Q: What are the sequences?

A: The target is a bacterial DUF3791 domain-containing protein: MDKKLIRYTVACVNEFAANKSLTEKQAFYYLCNHGAMDFLVEFYDVEHTLSFEDAINDLTLVSQQNGGKIQ

The starting antibody Fv is: VH: EVQLVESGGSVVQPGRALRLSCAASGITFSKSSMYWVRQAPGKGLEWLGVIQAGGGGAYYADSVKGRFTISRDNSKNTLYLQMNSLRIEDTAVYYCAKKDRLGNFVINGLAVWGQGTTVTVSS VL: QSVLTQPRSVSGSPGQSVTISCTGTSSDVGDDESFSWYQQHPGKAPKFMIYDDSKRASGVPDRFSGSKSGNTASLIISGLQAEDEADYYCSSDAIGRPPVFGGGTQLTVL

Here is the predicted structure of the unmutated complex.
Amino acid sequence: MDKKLIRYTVACVNEFAANKSLTEKQAFYYLCNHGAMDFLVEFYDVEHTLSFEDAINDLTLVSQQNGGKIQ
Amino acid sequence: EVQLVESGGSVVQPGRALRLSCAASGITFSKSSMYWVRQAPGKGLEWLGVIQAGGGGAYYADSVKGRFTISRDNSKNTLYLQMNSLRIEDTAVYYCAKKDRLGNFVINGLAVWGQGTTVTVSS
Amino acid sequence: QSVLTQPRSVSGSPGQSVTISCTGTSSDVGDDESFSWYQQHPGKAPKFMIYDDSKRASGVPDRFSGSKSGNTASLIISGLQAEDEADYYCSSDAIGRPPVFGGGTQLTVL
């Protein structure tokens, strides 16, 4: 579980960074600061089954709900 | 006691719309990701979609994408399935379902199911 | 639509063992498929039996077991009883692939 979760979170950060034209460090900081990393951990069971396009949509929505400005 | 109860199934003509409900009790609904699954008469189970907890979105199987919408009202502990442009092939028993949790871990499988509600699309 | 292949039917006699197979697509190297199994008696909702390939759900007798080898999951039912006569569905998910169900297997206890 922990290894699969870590691998998935790293993949999500990388995909979010690419999609939003951020460095991986910028994406990680942004997602952490807006509660999206906590979201990935808590709701991994569903998230990991989504396409990365759909997972990025969830990360964007959750971040925006917590003050994030990236669309 | 955890319970899921579907309602709203009826007989409708092709092209019509129908909204199903799934009332949940005995759980922290706002923290529960919820699934819709259907079963056509004499056929197998078909996953339709999921709505994520925690502010996430809803996601769908290709067979219903664009026609069906999953939503939730956390204040009423209720999951919804809005079905538009219904087809004869949508005739099925519709179930809501959820995963369960053991301590810190989500059990990876649909542990809790409703009894189902029947939708018949007939001209 | 379904990418999980199950036999249409299997049969066995009381006291014997049967195996129900479920073959998925393993097109992606490193795909971490997780298989689950459901039992369904006529007119009833599915009952959750096996998860994570081999773990029994709460209340499931130990005569039900699961395994995975390559892209094939197996449900093994030992000591068959009349009440085991039902339809059995496998399901799987993986990173980036939403859950799917197999077509179902009708188990007859002769």

Q: Where is the site?

A: It spans the target's N-terminal region and residues around F43 to D58, largely helical. All structures and binding outcomes here are computed predictions, not measurements. Numbering is sequential along each chain. Antibody residues are marked heavy or light, and all others are the target's.

Q: Is heavy Y59→K/light P99→L neutral for binding?

A: No, it is predicted to be very detrimental. Heavy Y59, in CDR-H2, lies against L50, D54 and D58 and hydrogen-bonds to N57, D58 and the D54 backbone. Light P99, in CDR-L3, only grazes T49. The variant has no reliable pose, and this step cannot separate the edits.

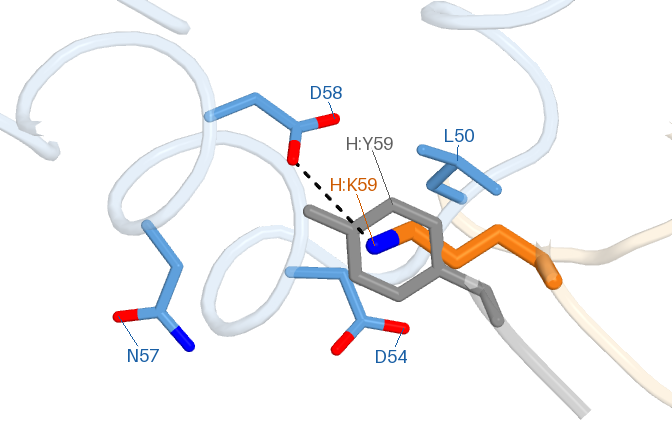
Heavy Y59→K near L50, D54, N57 and D58, with the old side chain gray, the new orange and target residues blue. Each close-up shows one of several predicted models, with close polar atoms joined by dashes; the discussion ignores those that don't recur across predictions.

Q: Would heavy S33→M make a stronger or weaker candidate?

A: Much weaker, the prediction suggests. This CDR-H1 serine sits against V46. With methionine, no dependable pose emerges, perhaps for lack of room.

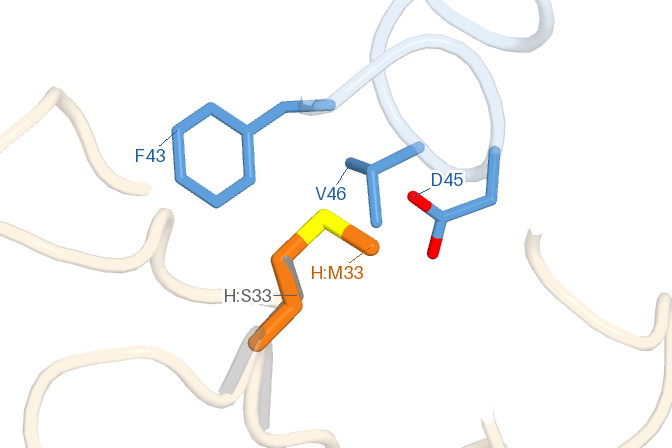
Heavy S33→M, overlaid on the parent's pose, near F43, D45 and V46.

Q: Suppose heavy Y59→W is introduced. What happens?

A: Predicted binding weakens, and the pose is uncertain. Tryptophan remains aromatic, but is bulkier and lacks tyrosine's hydrogen-bonding hydroxyl.

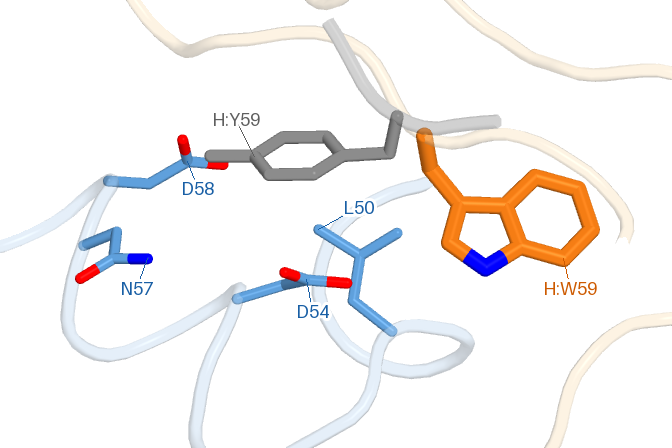
Heavy Y59→W beside L50, D54, N57 and D58.

Q: Does heavy Y59→Q impair binding?

A: Yes, in the model, again without a trustworthy pose. Glutamine can hydrogen-bond, but probably cannot replace the ring against L50.

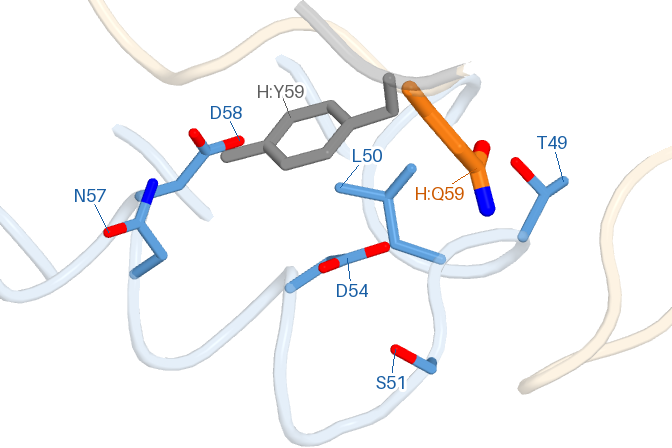
Heavy Y59→Q, overlaid on the parent's pose, near L50, D54 and D58.

Q: If light S34→D is the only difference, does binding stay the same?

A: No, it is predicted to increase greatly. This CDR-L1 serine has no stable contact, whereas aspartate forms a salt bridge with K4. Light D93 gains one with K4 too, so paired acids around that lysine plausibly outweigh the lost bridge from heavy K31 to E42. The edit joins the parent sequence.

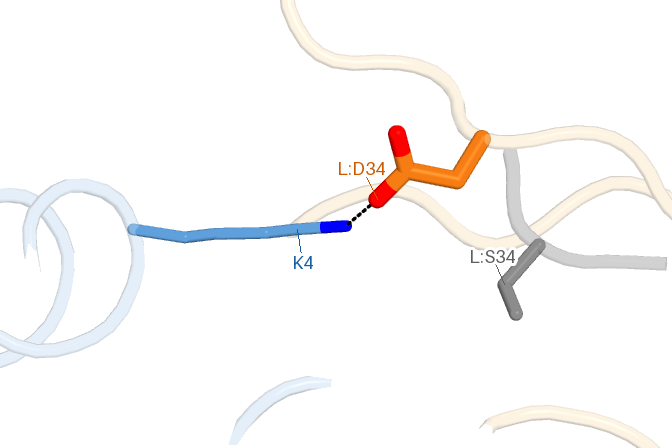
Light S34→D beside K4.

Q: On this parent, is heavy Y59→Q neutral?

A: No, it is computed to be detrimental. Tyrosine now rests on V46 and L50 and hydrogen-bonds to D58. Glutamine keeps L50 and bonds to T49, apparently a poor trade for V46 and D58.

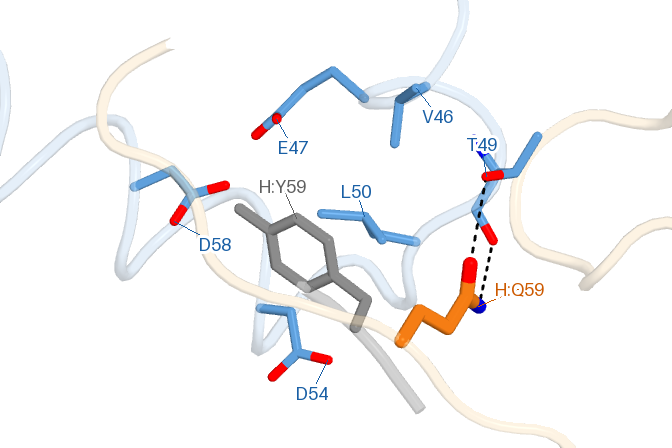
Heavy Y59→Q among V46, T49, L50 and D58.

Q: Would light D93→K be stronger or weaker?

A: Far weaker by prediction, with no convincing pose. This CDR-L3 aspartate pairs with K4's charge and hydrogen-bonds to both K4 and H48. A lysine would probably repel K4.

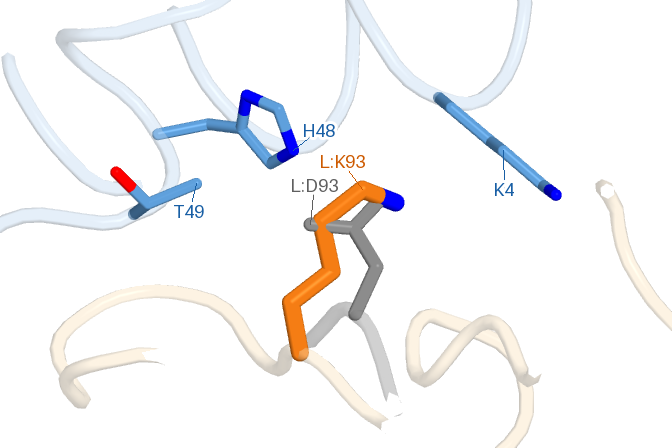
Light D93→K near K4, H48 and T49.

Q: Suppose heavy Y59→K is introduced alone?

A: Modelled binding weakens sharply, and no reliable pose remains. Despite the acids D54 and D58 nearby, a positive charge seems no substitute for tyrosine's packing and hydrogen bond.

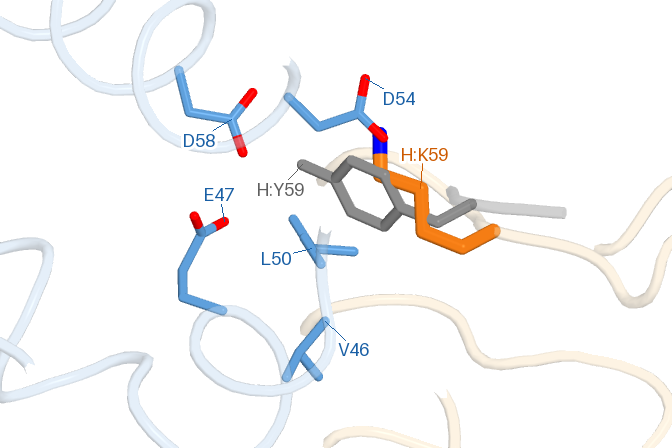
Heavy Y59→K near V46, L50, D54 and D58.

Q: Does heavy N108→Y/light G96→N impair binding?

A: No, it improves predicted binding, and both edits enter the parent sequence. Heavy N108, in CDR-H3, has no lasting contact, while tyrosine hydrogen-bonds to D2 and Y44 and leans on K4 and Y44. Light N96, in CDR-L3, keeps glycine's backbone bond to H48, adds one to the L50 backbone and meets F52, which light I95 loses. This step alone cannot assign credit.

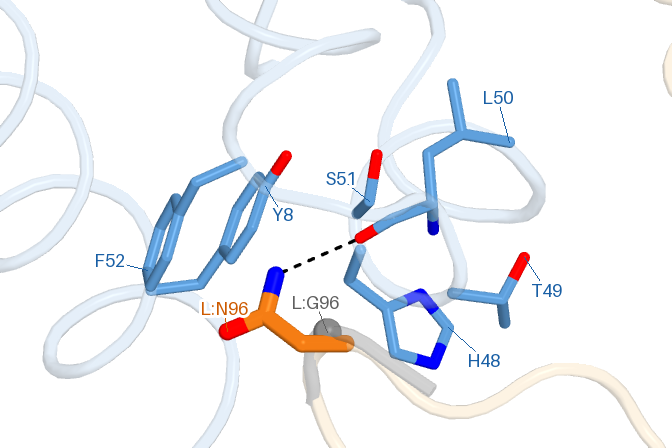
Light G96→N near H48, L50 and F52.

Q: With heavy K99→H as the only difference, does binding stay the same?

A: No, it is expected to decrease. This CDR-H3 lysine hydrogen-bonds to the D45 backbone. Histidine, shorter and mostly uncharged, merely touches D45, and heavy Y108 loses its bonds to D2 and Y44.

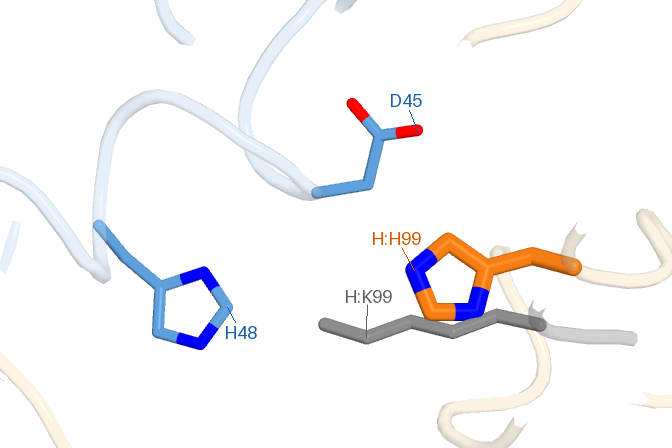
Heavy K99→H beside D45 and H48.

Q: Is light D93→L neutral?

A: No, it is predicted to be highly detrimental, leaving no credible pose. Leucine is near aspartate's size, but its side chain offers K4 and H48 neither charge nor hydrogen bonds. Since lysine also fails, losing the acid itself probably matters.

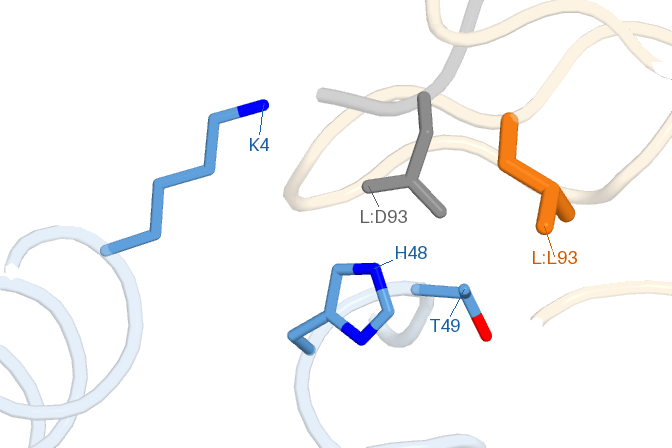
Light D93→L near K4, H48 and T49.

Q: Would heavy Y108→I be stronger or weaker?

A: Neither; the predictions are about equal, and tyrosine stays. Isoleucine gives up D2, K4 and Y44 and only brushes H48. Other contacts shift both ways, with heavy K31 regaining E42 and light D32 losing its bridge to R7. Tyrosine's hydrogen bonds appear dispensable.

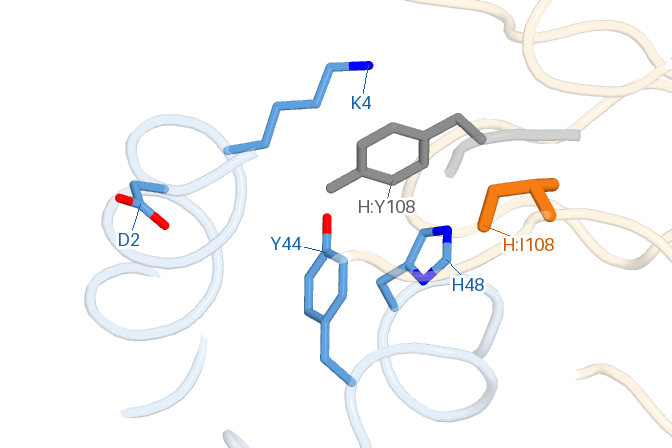
Heavy Y108→I among D2, K4, Y44 and H48.

Q: Suppose light D31→W/light E33→T is introduced?

A: Predicted binding changes little, so the parent stands. In CDR-L1, tryptophan lies against R7, which aspartate hardly reaches, and threonine skims K4 as glutamate does. Light D32 loses its salt bridge to R7, possibly offsetting the new packing.

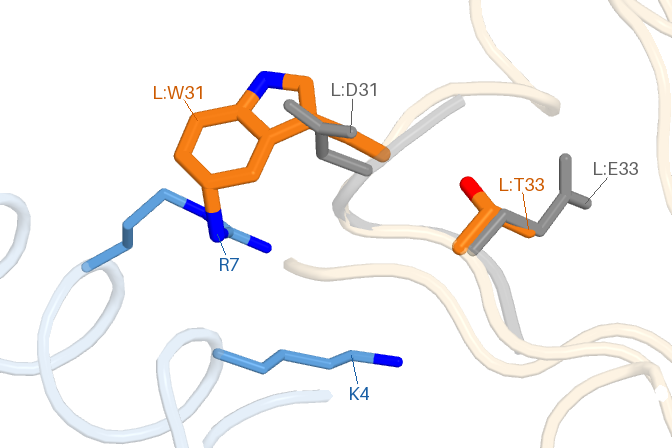
Light D31→W/light E33→T beside K4 and R7.

Q: Does light N96→G impair binding?

A: No, computed binding improves, and the parent sequence takes glycine back. The H48 backbone bond survives and light I95 regains F52, while asparagine's extra contacts and light R97's backbone bond to T49 disappear. Glycine may let isoleucine settle better. The earlier paired gain therefore points to heavy N108→Y.

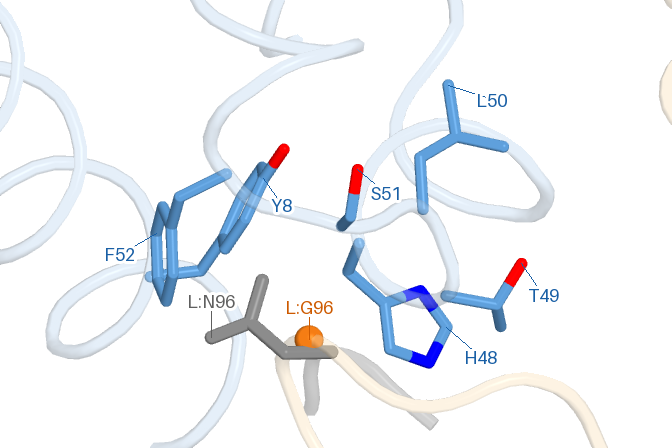
Light N96→G near H48, L50 and F52.

Q: If heavy Q52→H/light G96→N is the only difference, does binding stay the same?

A: No, it decreases in the prediction. In CDR-H2, histidine keeps glutamine's contacts with F43 and V46 and its hydrogen bond to E47, adding packing against F39 and E47. Light N96 again reaches L50 and F52. Asparagine is already unfavorable by itself, so histidine's own effect is unclear.

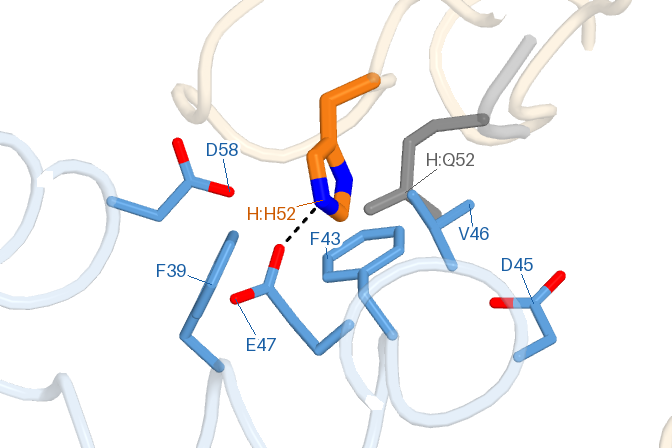
Heavy Q52→H among F39, F43, V46 and E47.

Q: Is heavy Y59→E neutral?

A: No, it is modelled as detrimental. Glutamate keeps L50 but loses V46 and the D58 hydrogen bond, and puts a negative charge near D54, probably causing repulsion.

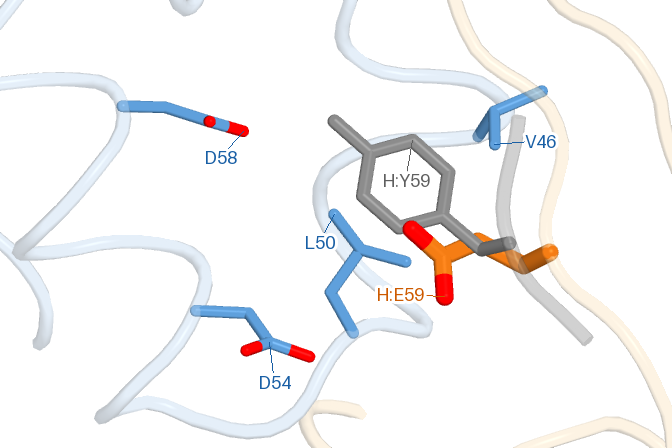
Heavy Y59→E near V46, L50, D54 and D58.

Q: Which design is best overall?

A: The one carrying light S34→D/heavy N108→Y, predicted to bind far better than the start, with a confidently modelled interface: VH: EVQLVESGGSVVQPGRALRLSCAASGITFSKSSMYWVRQAPGKGLEWLGVIQAGGGGAYYADSVKGRFTISRDNSKNTLYLQMNSLRIEDTAVYYCAKKDRLGNFVIYGLAVWGQGTTVTVSS VL: QSVLTQPRSVSGSPGQSVTISCTGTSSDVGDDEDFSWYQQHPGKAPKFMIYDDSKRASGVPDRFSGSKSGNTASLIISGLQAEDEADYYCSSDAIGRPPVFGGGTQLTVL

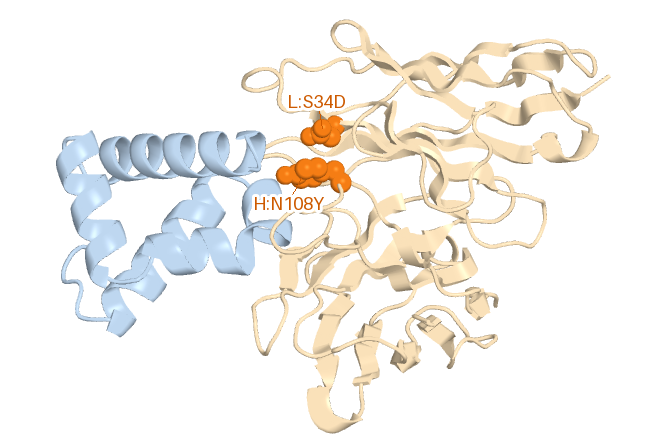
The final complex, with target pale blue, binder pale orange and side chains differing from the start as orange spheres.

Q: What does this target want from a binder?

A: The predictions favor acids at light 34 and light 93 around K4, and tyrosine at heavy 59 to cover V46 and L50 while bonding to D58. Near D45, they prefer serine at heavy 33 and lysine at heavy 99. Heavy 108 accepts tyrosine or isoleucine, suggesting that hydrophobic bulk suits it, and glycine at light 96 accompanies light I95's packing against F52.

They disfavor lysine or leucine at light 93, every tested replacement of heavy Y59, methionine at heavy 33, histidine at heavy 99 and asparagine at light 96, even though that asparagine makes more contacts.